The target is the RadC-like JAB domain-containing protein.

Target sequence: MREELVAKRYLCAKIAGPLILEYYLLVSPLAEDLEIYGVKIVERRSGVAAIAPGLTTSGRKILHLIDLLSKGTVTPTSLADIVEDWL

Starting binder: SARTDRIIEIMMPLLKSLAERIIRKAKRDAGTLDAQIALGNRIAERQLADIPDPEVKARAIEVTKQLVKNLFEAHQ

In silico complex, binder last:
């Protein structure tokens, strides 16, 4: 499985300093012409991460999901609930 | 085919993860067991629709639907 950084967001936080959020495309090859995609969110200052692998075989759908996650500055702890709504 | 069987075997952990997510969404979004199974089947078809090989697509969807059904029955 490979990970590709798609988006990075910086949020200003008062006391804790900025949050650094990274949004990754996860790619699992299944055959020469078949992949399945997921997402990973990392908060770089805390090191907290969340993974939702194997969500769809559609690159268009997964890139749209990652765009929504990054524009909404979704944190790792929120990923599971948002994925369930997205299904 | 033996190629399809191997691809499904490789996919199995990912299909199990998808099935677990499908069940949580179906239980949240539908009120009856029959509606939950129907919603789960539609989600499986939607999420696997872009598999280009029709034998692999049909098998992956079938396996995912069976995983969803098995998980519902395990909680009976």

All structures and effects of substitutions were predicted computationally, and none was measured.

## Lys25Met

With Lys25Met, the binder was expected to bind far less tightly. Lys25, on binder helix 1, had hydrogen-bonded to the backbone of target Glu84, Asp85 and Leu87, and the mutant had no reliable pose. Methionine has similar reach but no amino group, so those bonds probably mattered. Lys25 stayed.

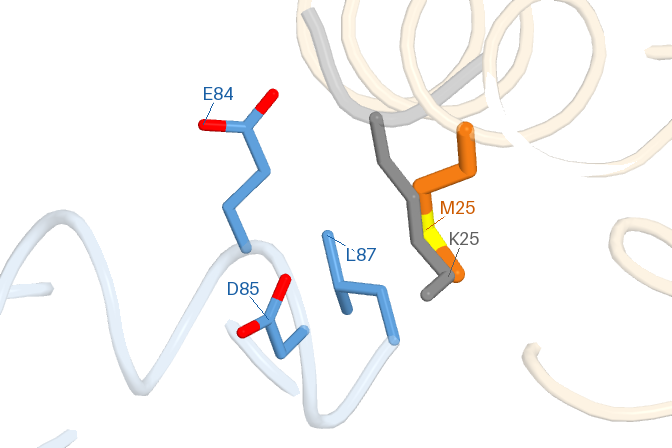
Lys25Met beside target Glu84, Asp85 and Leu87, with the old side chain gray, the new one orange and target residues blue. Here and below, any dashes link polar atoms that lie close in one sampled model; the text counts only contacts that most of the models share.

## Arg3Lys + Ile10Leu

Relative to the starting design, Arg3Lys + Ile10Leu was predicted to bind worse. On helix 1, Arg3 had grazed target Ala31 and Asp33, while Ile10 had rested against target Leu30. Both substitutions were conservative, yet the mutant could not be placed with confidence. The contacts did not reveal why, and the pair was dropped.

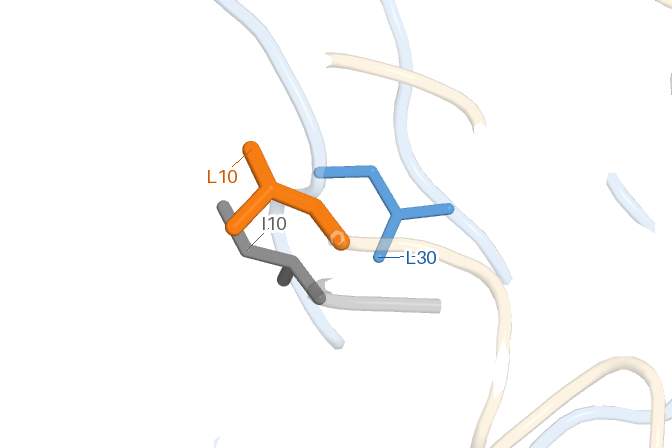
Ile10Leu beside target Leu30.

## Gln47Tyr + Ile51Asn

For Gln47Tyr + Ile51Asn, the prediction was sharply reduced binding. Gln47, on helix 2, had hydrogen-bonded with target Thr56 and Thr57 and lain against Trp86 and Leu87. Binder loop residue Ile51 had covered target Leu34 and Thr57. No convincing pose remained, perhaps because the ring was too bulky or asparagine too polar. Neither was kept.

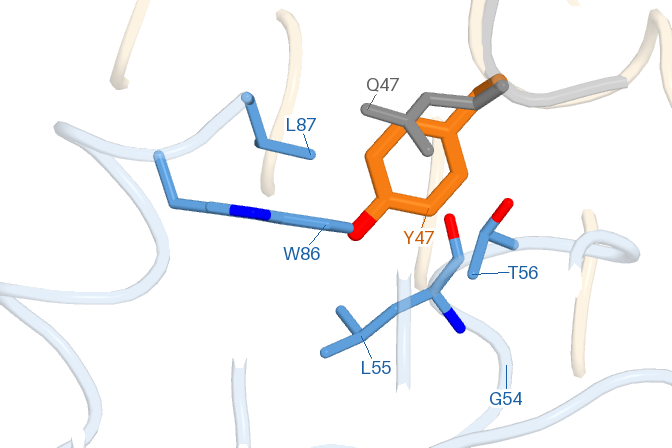
Gln47Tyr, overlaid on the earlier design's pose, with target Gly54, Leu55, Thr56, Trp86 and Leu87.

## Arg24Lys + Glu45Asp

When the binder took on Arg24Lys + Glu45Asp, its predicted engagement was roughly preserved. Lysine kept the salt bridge from helix 1 to target Glu84, and position 45, on helix 2, had no lasting contact either way. Binder Asp50 gained a salt bridge to target Arg60, while binder Arg21 lost its contacts. The starting design was retained.

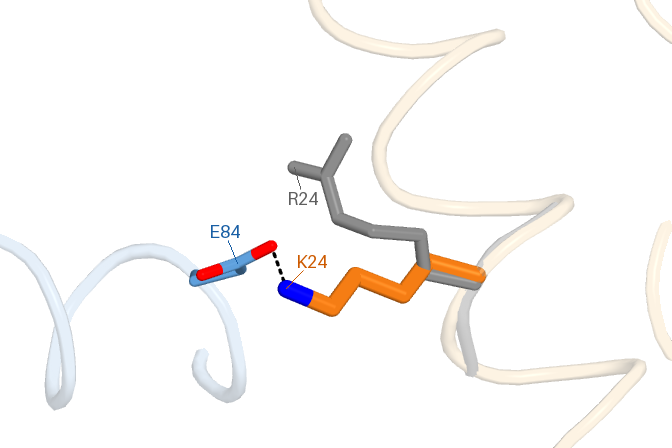
Arg24Lys beside target Glu84, with the old binder overlaid on the new pose.

## Leu14Phe

The computed call for Leu14Phe was a large gain in binding. Leu14, on helix 1, had touched target Ile36, Pro53 and Gly54. The pose shifted, and phenylalanine lay against Ile36, Thr56 and Thr57, suggesting that the broad ring filled this surface better.

Binder Met11 now reached target Leu34, binder Arg21 moved its backbone hydrogen bond from target Pro53 to Leu55, and binder Asp50 paired with target Arg60. Despite lost contacts with target Ala52 and the Glu84 backbone, this became the best design so far.

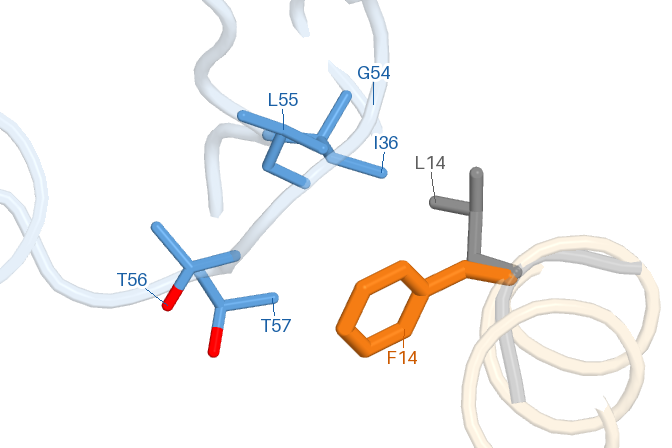
Leu14Phe with target Ile36, Gly54, Leu55, Thr56 and Thr57, the old binder overlaid on the new pose.

## Arg46Tyr + Asp50Trp

When Arg46Tyr + Asp50Trp was applied, predicted binding went down steeply. Arg46, on helix 2, had hydrogen-bonded with target Lys61 and Leu87. Loop residue Asp50 had bonded to target Ser58 and formed salt bridges with Arg60 and Lys61. The mutant lacked a dependable pose and was discarded. Large aromatics plausibly suited this polar patch poorly, though neither was tested alone.

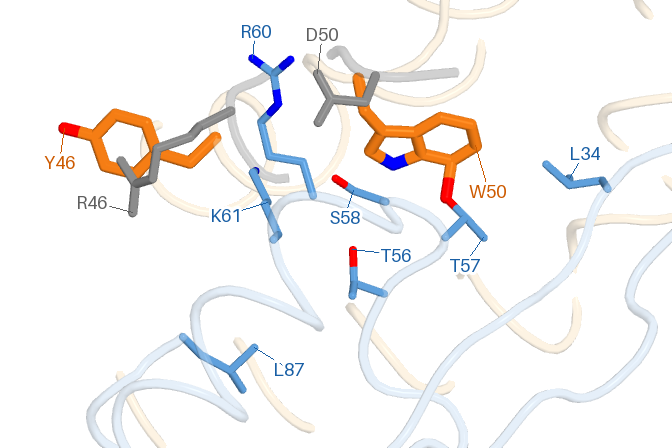
Arg46Tyr and Asp50Trp with target residues including Ser58, Arg60, Lys61 and Leu87.

## Ala2Pro

With Ala2Pro, the binder was expected to bind about as tightly as before. Neither residue made steady contact with the target, and proline is often tolerated at the start of a helix. Ala2 remained.

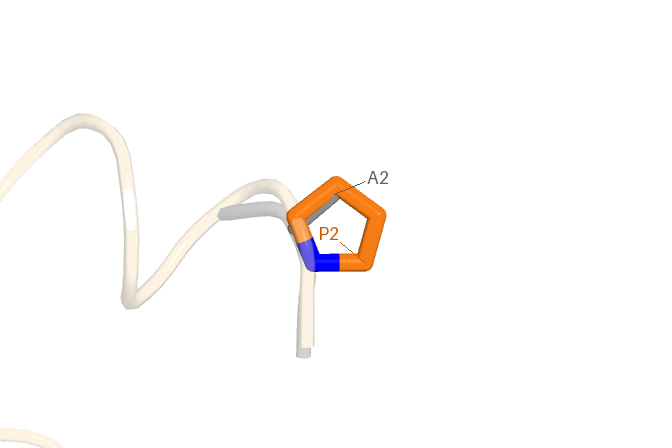
Ala2Pro, with no target residue near enough to draw.

## Arg46Asn + Ile51Leu

Relative to the best design so far, Arg46Asn + Ile51Leu was predicted to bind better. Asn46 kept the hydrogen bond from its own backbone to target Lys61 but lost arginine's bond to Leu87. In the loop, Leu51 brushed target Leu34 as well as Thr57. These small differences did not readily explain the gain. Both substitutions were carried forward.

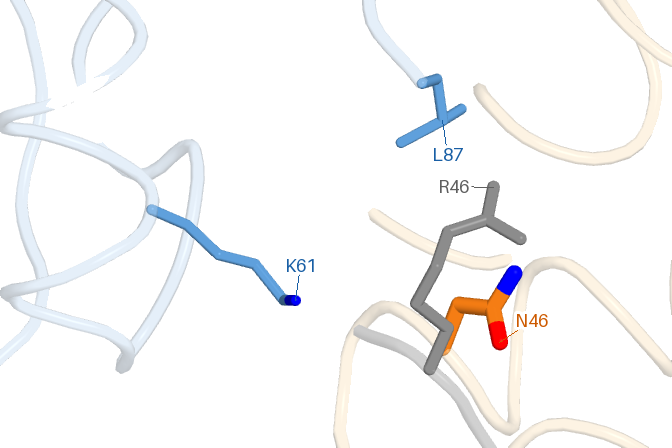
Arg46Asn beside target Lys61 and Leu87.

## Arg24Tyr + Leu51His

For Arg24Tyr + Leu51His, the prediction was reduced binding. Tyr24 leaned on target Glu84 but could not replace the salt bridge, which lysine had preserved earlier. His51 only skimmed target Leu34, and binder Asp50 lost its pairing with target Lys61. The missing charge or the more polar loop residue could have been responsible, and neither change was kept.

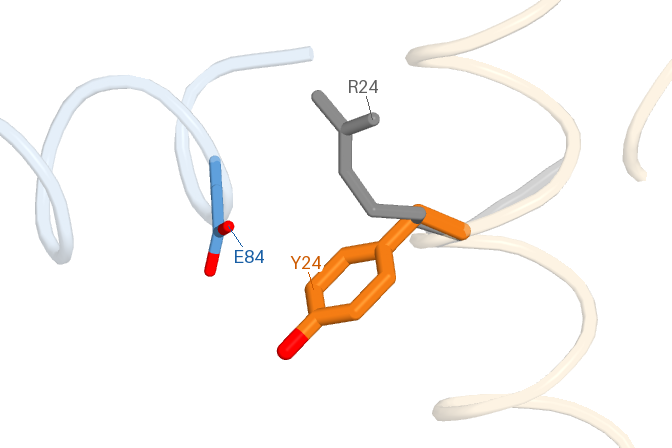
Arg24Tyr beside target Glu84.

## Ile10Gln + Ile43Leu

When the binder took on Ile10Gln + Ile43Leu, its modelled engagement was enhanced. Where Ile10 had contacted target Leu30, Gln10 sat against Ala31 and hydrogen-bonded to the Glu32 backbone. Target Glu32 also gained salt bridges with binder Arg3 and Arg6, and contact with binder Ile7.

On helix 2, Leu43 met target Leu87 as isoleucine had. The new polar network made glutamine the likelier contributor, although no mutant isolated it. Both joined the best design so far.

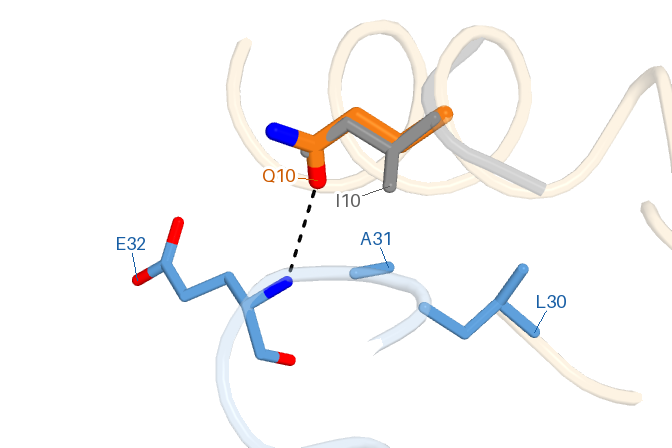
Ile10Gln with target Leu30, Ala31 and Glu32.

## Gln47Val

The computed call for Gln47Val was a loss of binding. Gln47 had nestled against target Leu87, whereas the shorter valine scarcely reached Leu87 or Lys61. Binder Leu43 also parted from target Leu87, and binder Asp50 from target Lys61, suggesting that a short, branched residue seated helix 2 less well. Gln47 stayed.

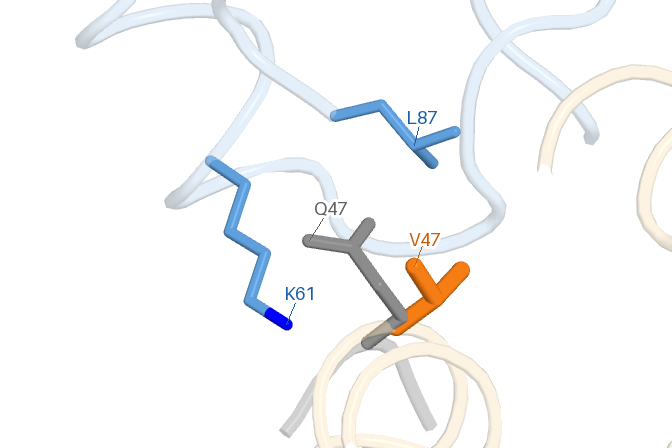
Gln47Val beside target Lys61 and Leu87.

## Arg3Thr + Asp50Asn

When Arg3Thr + Asp50Asn was applied, predicted binding went down. Thr3 gave up arginine's salt bridges to target Glu32 and Asp33. Asn50 lost those to target Arg60 and Lys61 and kept only a glancing contact with Ser58. Removing complementary charge was the likely cause, though the two sites could not be separated. The pair was dropped.

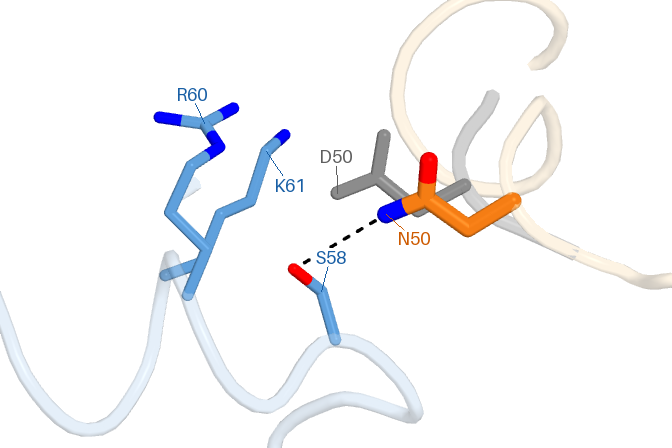
Asp50Asn with target Ser58, Arg60 and Lys61.

## Ile22Arg + Arg28Ile

With Ile22Arg + Arg28Ile, the binder was expected to bind much less tightly. On helix 1, Arg28 had formed salt bridges with target Glu84 and Asp85, while Ile28 held no stable contact. Arg22 hydrogen-bonded to the backbone of target Leu87, but binder Arg21 and Lys25 lost their bonds to target Leu55 and Asp85. The relocated arginine apparently could not compensate, and the mutant was set aside.

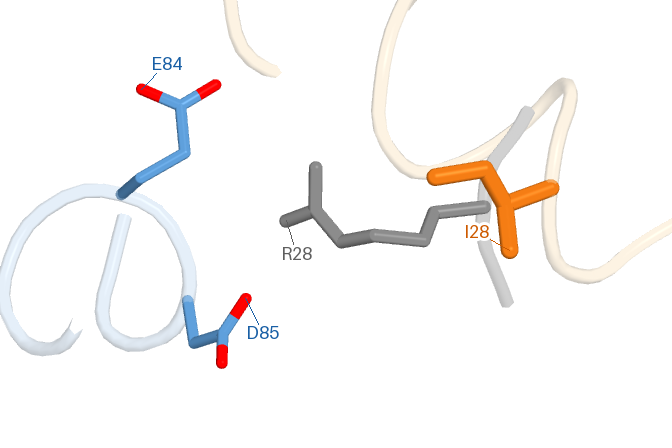
Arg28Ile beside target Glu84 and Asp85.

## Arg21Val

Relative to the best design so far, Arg21Val was predicted to bind worse. Arg21, on helix 1, had lain along target Leu55 and hydrogen-bonded to its backbone, while valine touched Leu87 instead. Binder Lys25 and Arg28 also lost bonds to target Asp85 and Glu84, so the long arginine may have helped position its neighbours. It was retained.

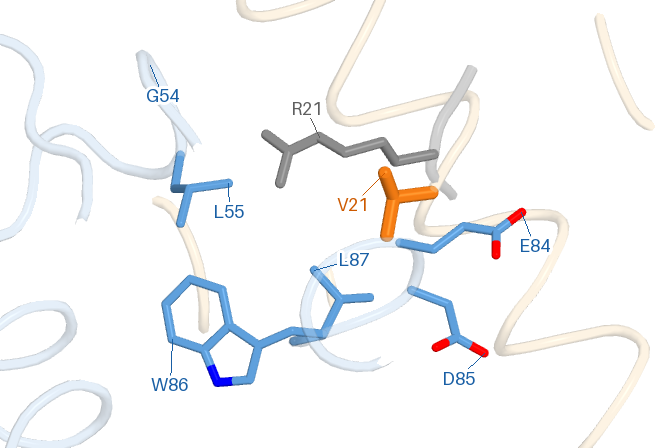
Arg21Val with target residues including Leu55, Glu84, Asp85 and Leu87.

## Phe14Tyr + Asn70Asp

For Phe14Tyr + Asn70Asp, the prediction was essentially unchanged binding. Tyrosine covered target Leu30, Ile36, Thr56 and Thr57 as phenylalanine had, consistent with the ring being what counted. Position 70, on helix 3, made no persistent contact. Neither substitution was adopted.

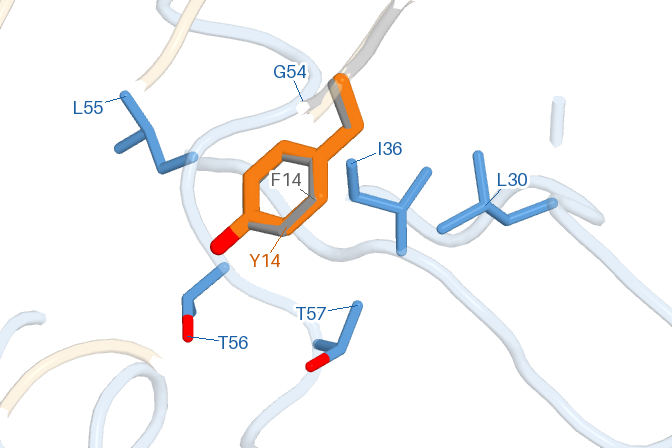
Phe14Tyr with target residues including Leu30, Ile36, Thr56 and Thr57.

## Ile22Tyr

When the binder took on Ile22Tyr, its predicted engagement was impaired. Tyrosine pressed against target Leu87, which isoleucine had only grazed, but binder Arg28 lost its hydrogen bond to the backbone of target Glu84. Extra bulk may have disturbed the nearby polar contacts of helix 1, as it may have with Arg22. Ile22 stayed.

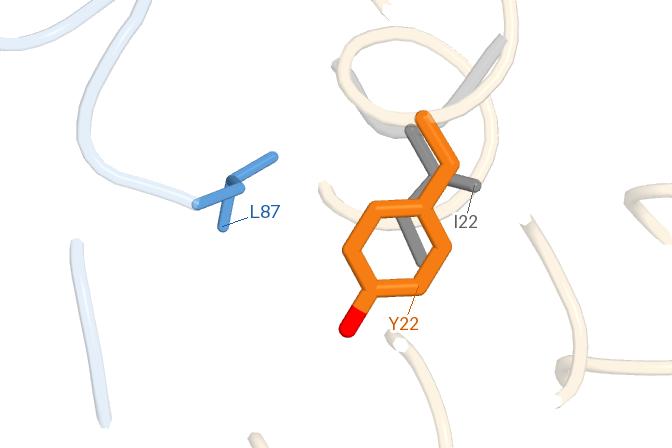
Ile22Tyr beside target Leu87.

## What the predictions favored

The best design overall carried Ile10Gln + Leu14Phe + Ile43Leu + Arg46Asn + Ile51Leu. Its interface was modelled with confidence, and it was predicted to bind far better than the starting design.

Final binder: SARTDRIIEQMMPFLKSLAERIIRKAKRDAGTLDAQIALGNRLAENQLADLPDPEVKARAIEVTKQLVKNLFEAHQ

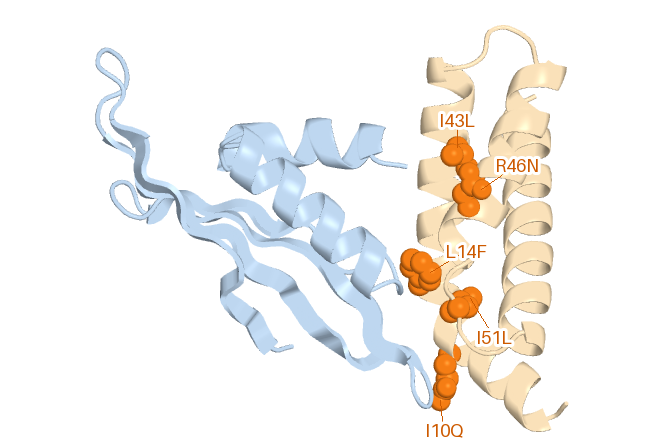
The final complex, with the target pale blue, the binder pale orange and side chains that differ from the start as orange spheres.

The predictions most clearly favored an aromatic ring at binder position 14, against target Leu30, Ile36, Thr56 and Thr57. Further along helix 1, they favored long, positive side chains: Arg21 at the backbone of target Leu55, and Arg24 (or lysine), Lys25 and Arg28 around target Glu84, Asp85 and Leu87. Glutamine was preferred to valine at binder position 47, also beside target Leu87.

Evidence at positions 24 and 28 came from paired substitutions, as did the remaining preferences, making them less certain. These were binder Arg3 and Gln10 at the target's acidic Glu32 and Asp33 loop, and a negative Asp50 facing target Ser58, Arg60 and Lys61. Aliphatic residues suited binder positions 43 and 51, and asparagine sufficed at 46.

The predictions argued against removing the charges that meet these patches, shortening Arg21 or Gln47, and enlarging Ile22. More tentatively, they disfavored large aromatics at binder positions 46, 47 and 50, and polar residues at 51.